Side-chain swaps in a minibinder against ependymin related protein-1

The target was ependymin related protein-1 from Euthyneura.

Target sequence: MYADISYDLTNRRVREVEYVEDGSDREYFDVLYLHNINKEYRIDLKMKNCSVSALTRPFIHFGLPPDAKYTGTANIGPVNFPDEHATVILFEGENTREGGFYYGEVTTPDCIPVNTGFYSNRTGYIHTSFFDITGGIPDPSVFIPPTGCTPK

Starting binder sequence: SRPFTDEERREFFRFFDRFPQLLLRPEVEASNPGAVERLFVRPDDDGGFALGYEFRGDDDALPLFFAR

This is the structural model for those sequences.
Amino acid sequence: MYADISYDLTNRRVREVEYVEDGSDREYFDVLYLHNINKEYRIDLKMKNCSVSALTRPFIHFGLPPDAKYTGTANIGPVNFPDEHATVILFEGENTREGGFYYGEVTTPDCIPVNTGFYSNRTGYIHTSFFDITGGIPDPSVFIPPTGCTPK
Amino acid sequence: SRPFTDEERREFFRFFDRFPQLLLRPEVEASNPGAVERLFVRPDDDGGFALGYEFRGDDDALPLFFAR
Repeated sequence: MYADISYDLTNRRVREVEYVEDGSDREYFDVLYLHNINKEYRIDLKMKNCSVSALTRPFIHFGLPPDAKYTGTANIGPVNFPDEHATVILFEGENTREGGFYYGEVTTPDCIPVNTGFYSNRTGYIHTSFFDITGGIPDPSVFIPPTGCTPK
Repeated sequence: SRPFTDEERREFFRFFDRFPQLLLRPEVEASNPGAVERLFVRPDDDGGFALGYEFRGDDDALPLFFAR
């Protein structure tokens, strides 16, 4: 599964276009999170219906997890070719809530995410790669709520 | 391996200080795809944001890093 995410910290708005595969079925969702008004708009792009509901999940406290350990640095690509490599910080740890292990890579010095992984007995292995990170939102209309959504 | 210093932890917000508005395209591969309900990005209480997993039948999310 993957998503195209538009993120706006200033106005606490997120739009996710989600591409989910469930067996032989493919599902497309377009979800708008407006935290300042506590609303979530969810469009099933296949069925062409829209629901609106309150945001029901708690906002998660983040930062580098308190037990994360620096495990080194590495280069992605040849370091001797300017503009053909990235230097990353490596980290790992144990998630005490889930009882699993995590690892990740961010660029230095700006800590741009590259990938993360997680394993637990409950979830199995989960790996996330971060692509196409771009500063700025070229089309702010992505945050306009859809009309005609049914309350859930 | 070693703990991160307090300065290093503060540096994890530098990109988001420069780009409070951004685009990204996470791609998730899972050995048990039924366990992951959705990927999400949300602002946190400290003025950062969170990227994490929501698991089927569970309110808990597993936060990734790069929040403030």

All structures and binding effects described here were computed, not measured.

The first mutant changed binder Arg38 to Asp and Leu64 to Phe. Arg38 had bonded to target Tyr33 and Glu40 while lying near target Arg42 and Arg57, and Leu64 had rested on target Thr116. With these swaps, the binder was predicted to grip about the same, so the starting design remained the baseline. Asp38 paired with both arginines but approached target Glu16 and Glu18, perhaps trading one repulsion for another. Phe64 added target Gly117 and Phe118 without evident benefit.

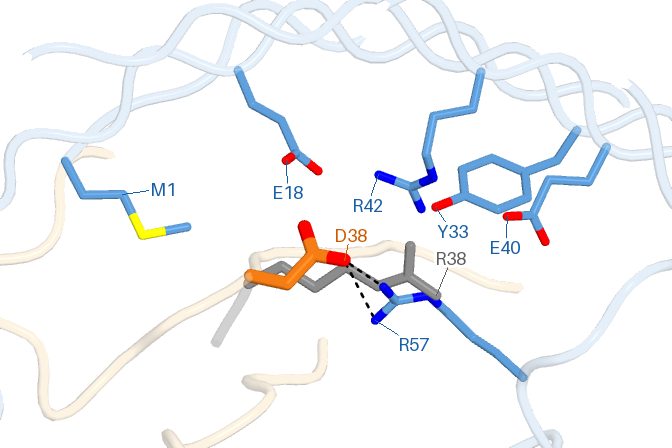
Arg38 to Asp near target Glu40, Arg42 and Arg57, with the old side chain gray, the new one orange and target residues blue. These views use one predicted model apiece and draw its polar contacts as dashes; only those that persist from model to model count as bonds in the text.

Next came Pro26 to Thr, Phe49 to Tyr and Ala61 to Ile. Pro26, in the binder's first strand, had touched target Ala3, Ile5 and Phe130; Phe49 had met target Tyr7; and Ala61 had made only glancing contact. Predicted affinity probably stayed level with the baseline, which was kept. Thr26 preserved the backbone bond to target Ala3, Tyr49 moved to target Pro58, and Ile61 stayed peripheral, suggesting an even exchange of contacts.

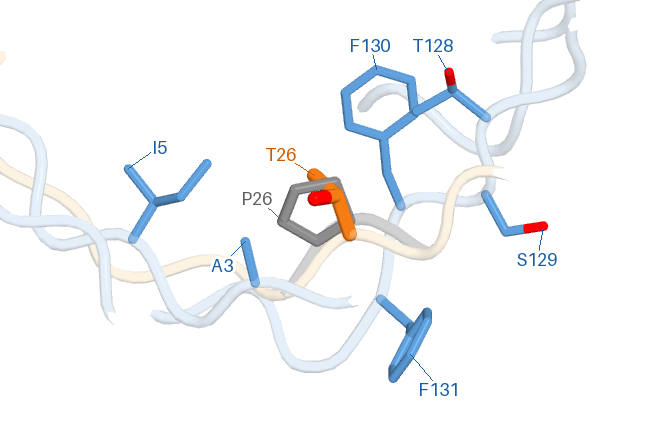
Pro26 to Thr beside target Ala3, Ile5, Thr128 and Phe130.

Another mutant combined Leu22 to Phe with Pro43 to Ala. Leu22 had paired with target Tyr7, and Pro43, in the second strand, had leaned on target Arg12 and His35. The computed outcome was positive for binding, and this became the baseline. Phe22 kept the same partner, while Ala43 had no lasting contact. Elsewhere, binder Leu24 reached target Phe130 and binder Asn32 bonded to target Thr123. The gain may have been indirect, since neither swap's own contacts explained it.

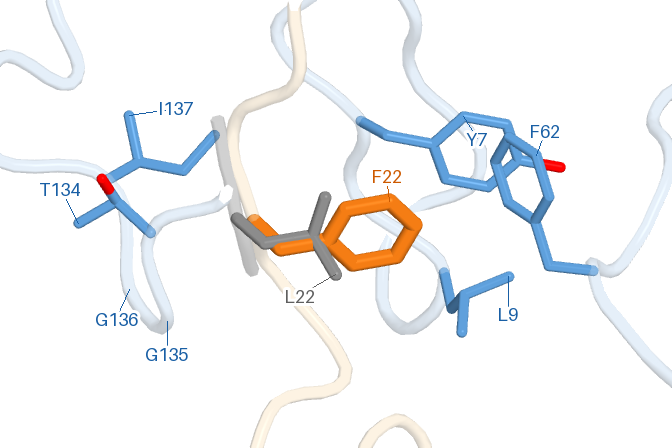
Leu22 to Phe beside target Tyr7 and Leu9.

Phe12 to Glu was then tried with Ala30 to Phe. From the binder's helix, Phe12 had nestled against target Leu64, Phe91, Val106 and Cys111, whereas Ala30 had grazed target Tyr125 and Ile126. Predicted affinity declined from the baseline. Glu12 bonded to the backbone of target Leu64 but lost target Phe91 and Val106. A charge in this greasy patch plausibly cost more than Phe30 recovered against target Met1 and Ile126.

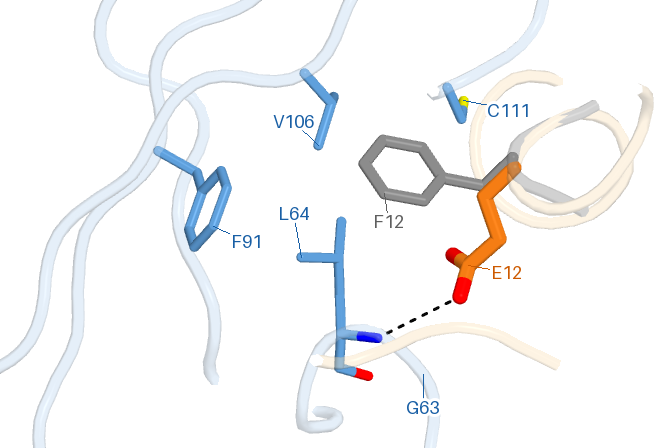
Phe12 to Glu among target Leu64, Phe91, Val106 and Cys111.

The next swaps were Leu23 to Met and Pro63 to Trp. Leu23 had lain against target Ser6, Thr134, Ile137 and Pro138, while Pro63 had no consistent partner. Once both were made, the binder was expected to hold about as tightly as the baseline, and neither was kept. Met23 retained the backbone bond to target Thr134 and most of the packing, as might be expected of a conservative swap. Trp63 reached target Ile60 to no apparent advantage.

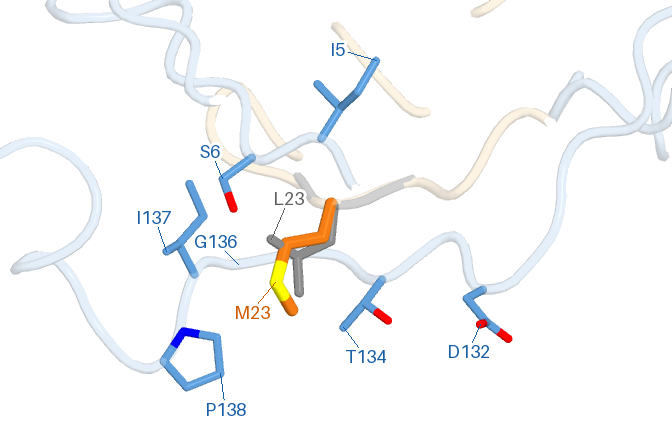
Leu23 to Met near target Ser6, Thr134, Ile137 and Pro138.

Arg2 to Glu came with Arg14 to Phe. Binder Arg2 had paired with target Tyr70, and Arg14, on the helix, had bonded to the backbone of target Pro109. With these swaps, the modelled grip was far worse. The binder could not be placed reliably, so the new contacts and the cause remained uncertain.

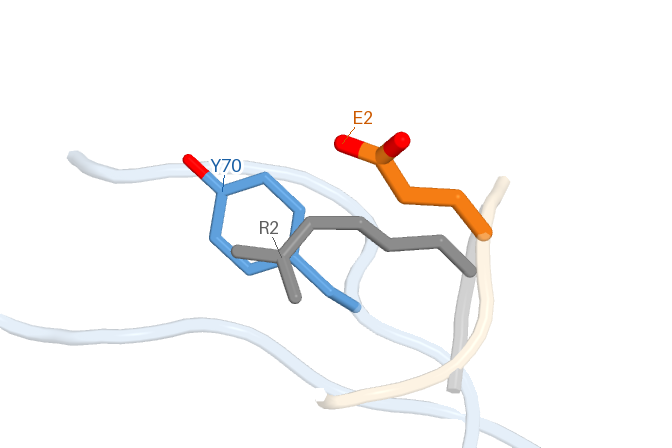
Arg2 to Glu beside target Tyr70.

The following mutant carried Pro20 to Asp, Leu24 to Met and Ala67 to Leu. Pro20 had touched target Leu9, Leu24 had covered target Ile5 and Phe130, and Ala67 had met target Phe62. Its computed affinity probably sank below the baseline. Met24 kept the leucine's contacts, but Asp20 exchanged packing on target Leu9 for a hydrogen bond to target Thr10, and Leu67 only brushed its partner. Losing proline's rigidity just before the first strand may have contributed.

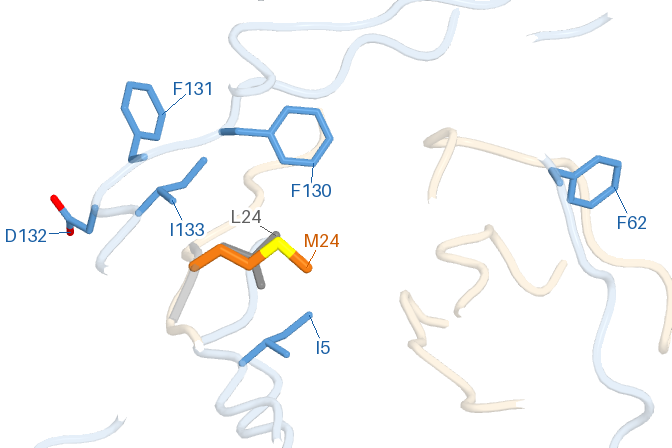
Leu24 to Met beside target Ile5 and Phe130.

Pro20 to Gly was paired with Val41 to Met. Pro20 had sat against target Leu9, while Val41, in the second strand, lacked a persistent contact in this baseline. The calculation came out negative for binding. Met41 reached target Tyr7, Glu16, Ile60 and Phe62, while Gly20 kept only its backbone bond. This again suggested a role for proline's shape, although neither mutant changed it alone.

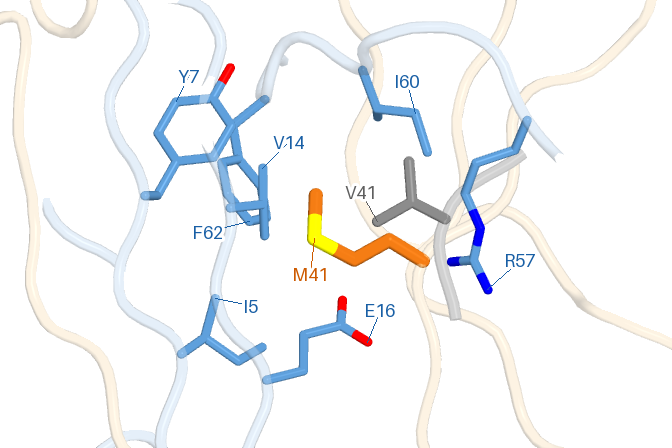
Val41 to Met among target Tyr7, Glu16, Ile60 and Phe62.

Then came Leu23 to Lys, Ala43 to Ile and Leu64 to Ile. Leu23 had contacted target Ser6, Thr134, Ile137 and Pro138; Ala43 had no regular partner; and binder Leu64 had touched target Thr116 and Thr128. The prediction was a large improvement in affinity, and all three swaps entered the baseline. Ile43 settled against target Tyr7, Leu9, Arg12, Arg13, Val14 and His35, its backbone bonding to the histidine. Ile64 added target Phe130, while Lys23 shed some packing. Filling the pocket at position 43 with a branched hydrophobic group seemed the likeliest explanation, though the swap was not isolated.

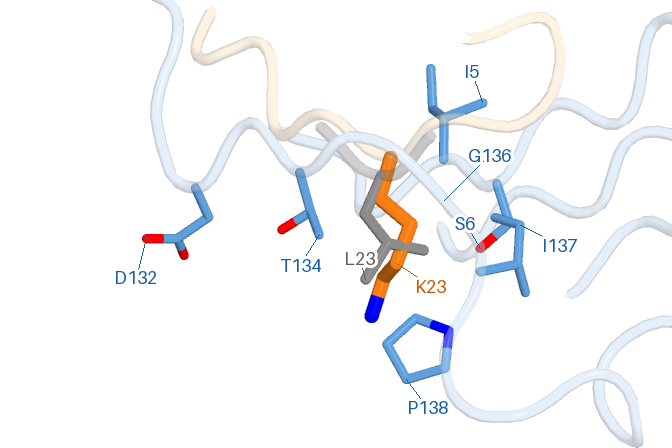
Leu23 to Lys near target Ser6, Thr134 and Ile137.

Phe13 to Leu, Ala30 to Glu and Ile43 to Arg were made together. Phe13 had touched target Leu64, Ala30 had skimmed target Tyr125 and Ile126, and Ile43 had occupied its pocket. So altered, the binder was expected to hold far more loosely than the baseline. Arg43 lay outside the pocket, just reaching target Pro58 and Ile60, and Leu13 and Glu30 made little contact. A long, charged side chain probably could not replace isoleucine's snug fit.

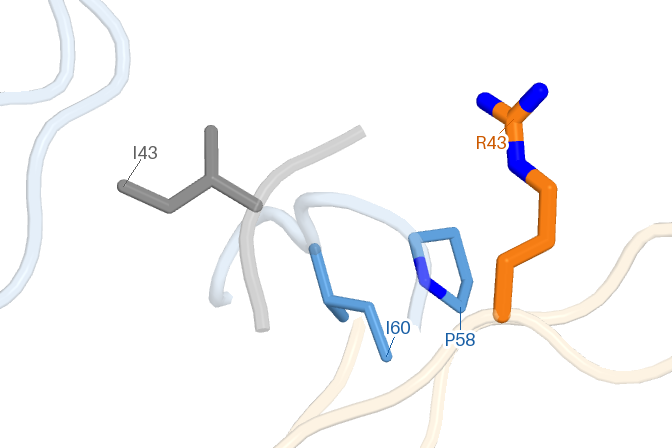
Ile43 to Arg near target Pro58 and Ile60, with the old binder laid onto the new pose.

In the binder's C-terminal loop, Asp60 to Val accompanied Arg68 to Lys. Asp60 had formed a salt bridge with target Arg97, close to target Glu98, and the backbone of Arg68 had bonded to target His61. With this pair, the predicted grip was far worse. Val60 lay instead on target Phe118 and Thr123, and Lys68 had no stable contact, suggesting that the loop had lost useful polar tethers.

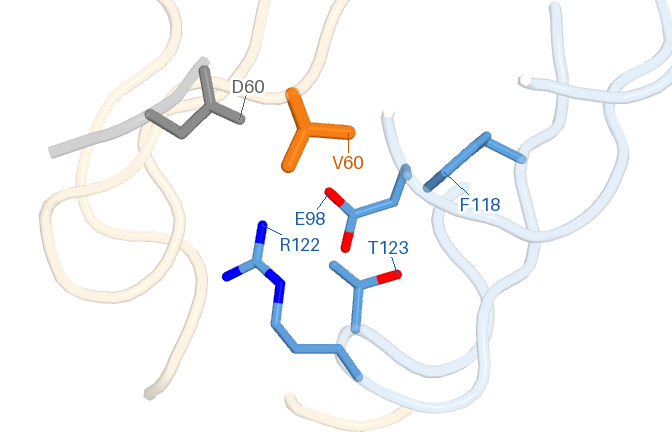
Asp60 to Val near target Glu98, Phe118 and Thr123, with the old binder laid onto the new pose.

Another mutant joined Lys23 to Tyr, Arg25 to Lys and Ile43 to Lys. Lys23 had touched target Ser6 and Ile137, Arg25 had formed a salt bridge with target Asp4, and Ile43 had filled the pocket by target Val14. Modelled affinity probably fell far below the baseline. Tyr23 hydrogen-bonded to target Asp4, but Lys25 lost the salt bridge and Lys43 found no firm partner. This was consistent with the pocket disfavoring a positive charge, though the lost bridge could also have mattered.

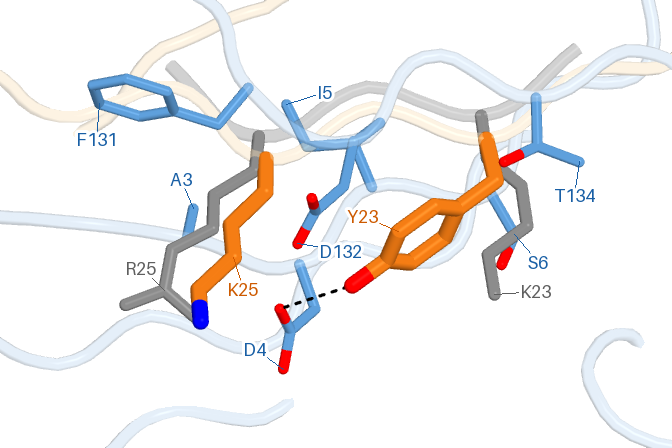
Lys23 to Tyr and Arg25 to Lys near target Asp4, Phe131, Asp132 and Thr134.

Phe19 to Leu and Asp58 to His altered two binder loops. Phe19 had rested on target Gly135, and Asp58 had paired with target Arg122. Against the baseline, the computed effect on binding was strongly negative. Leu19 still met the glycine, but His58 scarcely reached the arginine. The lost salt bridge offered one explanation, and reduced packing by binder Phe22 and Leu24 another.

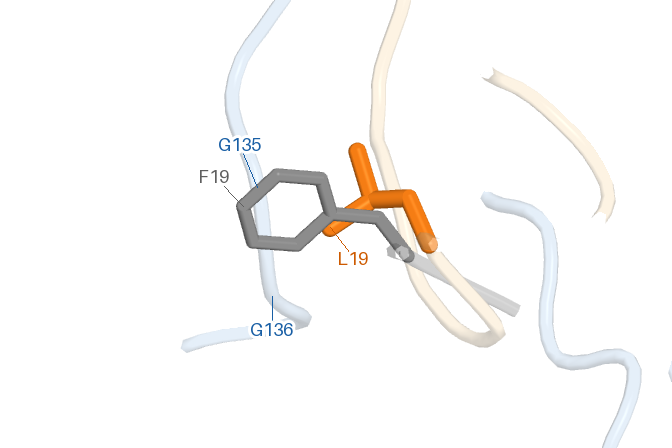
Phe19 to Leu beside target Gly135 and Gly136.

Next were Phe12 to Tyr, Glu27 to Gly and Tyr53 to Trp. Phe12 had contacted target Leu64, Phe91 and Val106; Glu27 had lain across target Tyr2 and Phe131; and Tyr53 had met target Ile126. Predicted affinity showed a steep decline from the baseline. Tyr12 shifted to target Ile89, Gly27 kept only its backbone bond to target Ser129, and Trp53 retained its partner. The hydroxyl may have suited the nonpolar patch poorly, while glycine removed packing and probably loosened the strand.

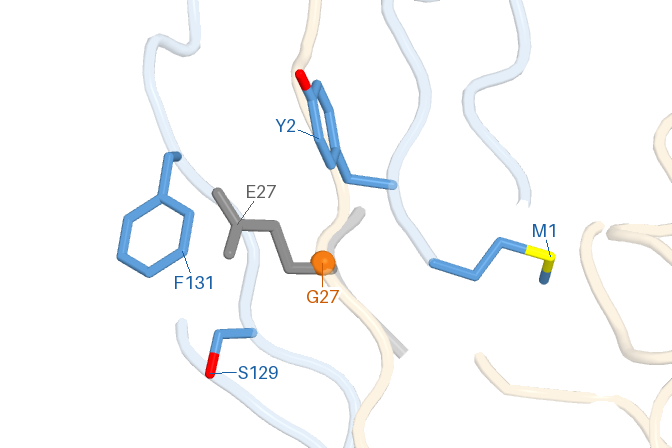
Glu27 to Gly near target Tyr2, Ser129 and Phe131.

Glu29 to Tyr came with Ala30 to Leu and Glu37 to Met. Glu29 had paired through its backbone with target His127, while the other two had hardly engaged the target. Once swapped, the binder was expected to grip far more loosely than the baseline. Tyr29 and Leu30 gained packing on target Tyr125 and Ile126, respectively, and Met37 remained marginal. These contacts did not explain the drop, although binder Arg18 lost its distant salt bridge to target Asp110.

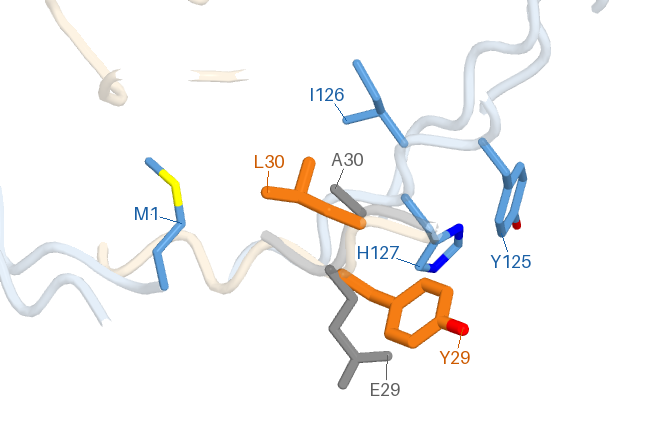
Glu29 to Tyr and Ala30 to Leu beside target Tyr125, Ile126 and His127.

Phe19 to Tyr was combined with Arg42 to Pro and Leu51 to Val. Phe19 had touched target Gly135; binder Arg42 had bonded to target Tyr33 and lain along target His35, Arg57 and Phe59; and Leu51 had made only faint contacts. With these swaps, the binder was predicted to grip far worse. Tyr19 kept its partner and Val51 met target Phe130, but Pro42 lost the arginine's contacts. Lacking an amide hydrogen, proline may also have distorted the second strand.

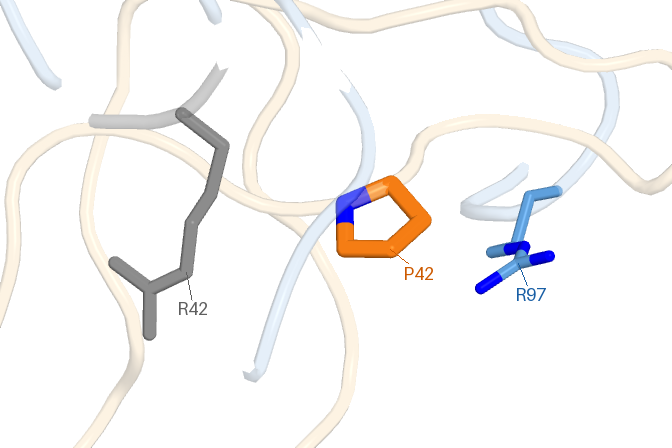
Arg42 to Pro with target Arg97, the old binder laid onto the new pose.

The best design therefore carried Leu22 to Phe, Leu23 to Lys, Pro43 to Ile (by way of Ala) and Leu64 to Ile. It was predicted to bind far better than the start, with a confidently modelled interface.

Final binder sequence: SRPFTDEERREFFRFFDRFPQFKLRPEVEASNPGAVERLFVRIDDDGGFALGYEFRGDDDALPIFFAR

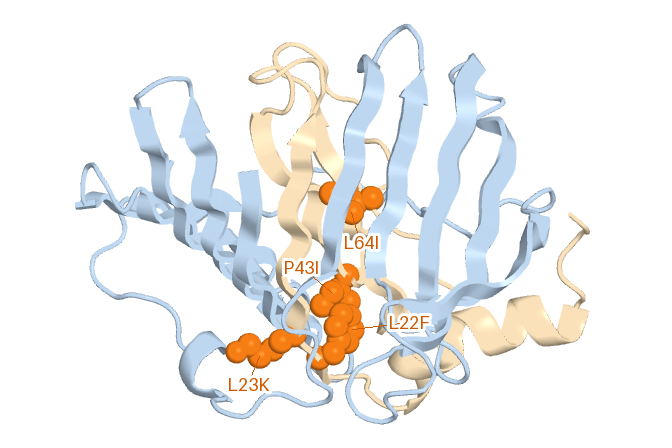
The final complex, with the target pale blue, the binder pale orange and side chains that differ from the start as orange spheres.

Overall, the predictions favored a binder whose residues 20 to 31 paired with the target's backbone, supported by hydrophobic anchors. These included binder Phe12 against target Leu64, Phe91 and Val106, and a branched nonpolar residue at binder position 43 against target Tyr7, Leu9, Val14 and His35. They also favored keeping binder Pro20 and Arg42, along with the salt bridges from binder Arg25, Asp58 and Asp60 to target Asp4, Arg122 and Arg97, respectively.

The predictions argued against added polarity at binder position 12, positive charge at 43, glycine at 27 and proline at 42, and extra bulk at peripheral positions such as 30 and 61 brought no evident reward. Because every mutant combined swaps, each of these preferences remained an inference.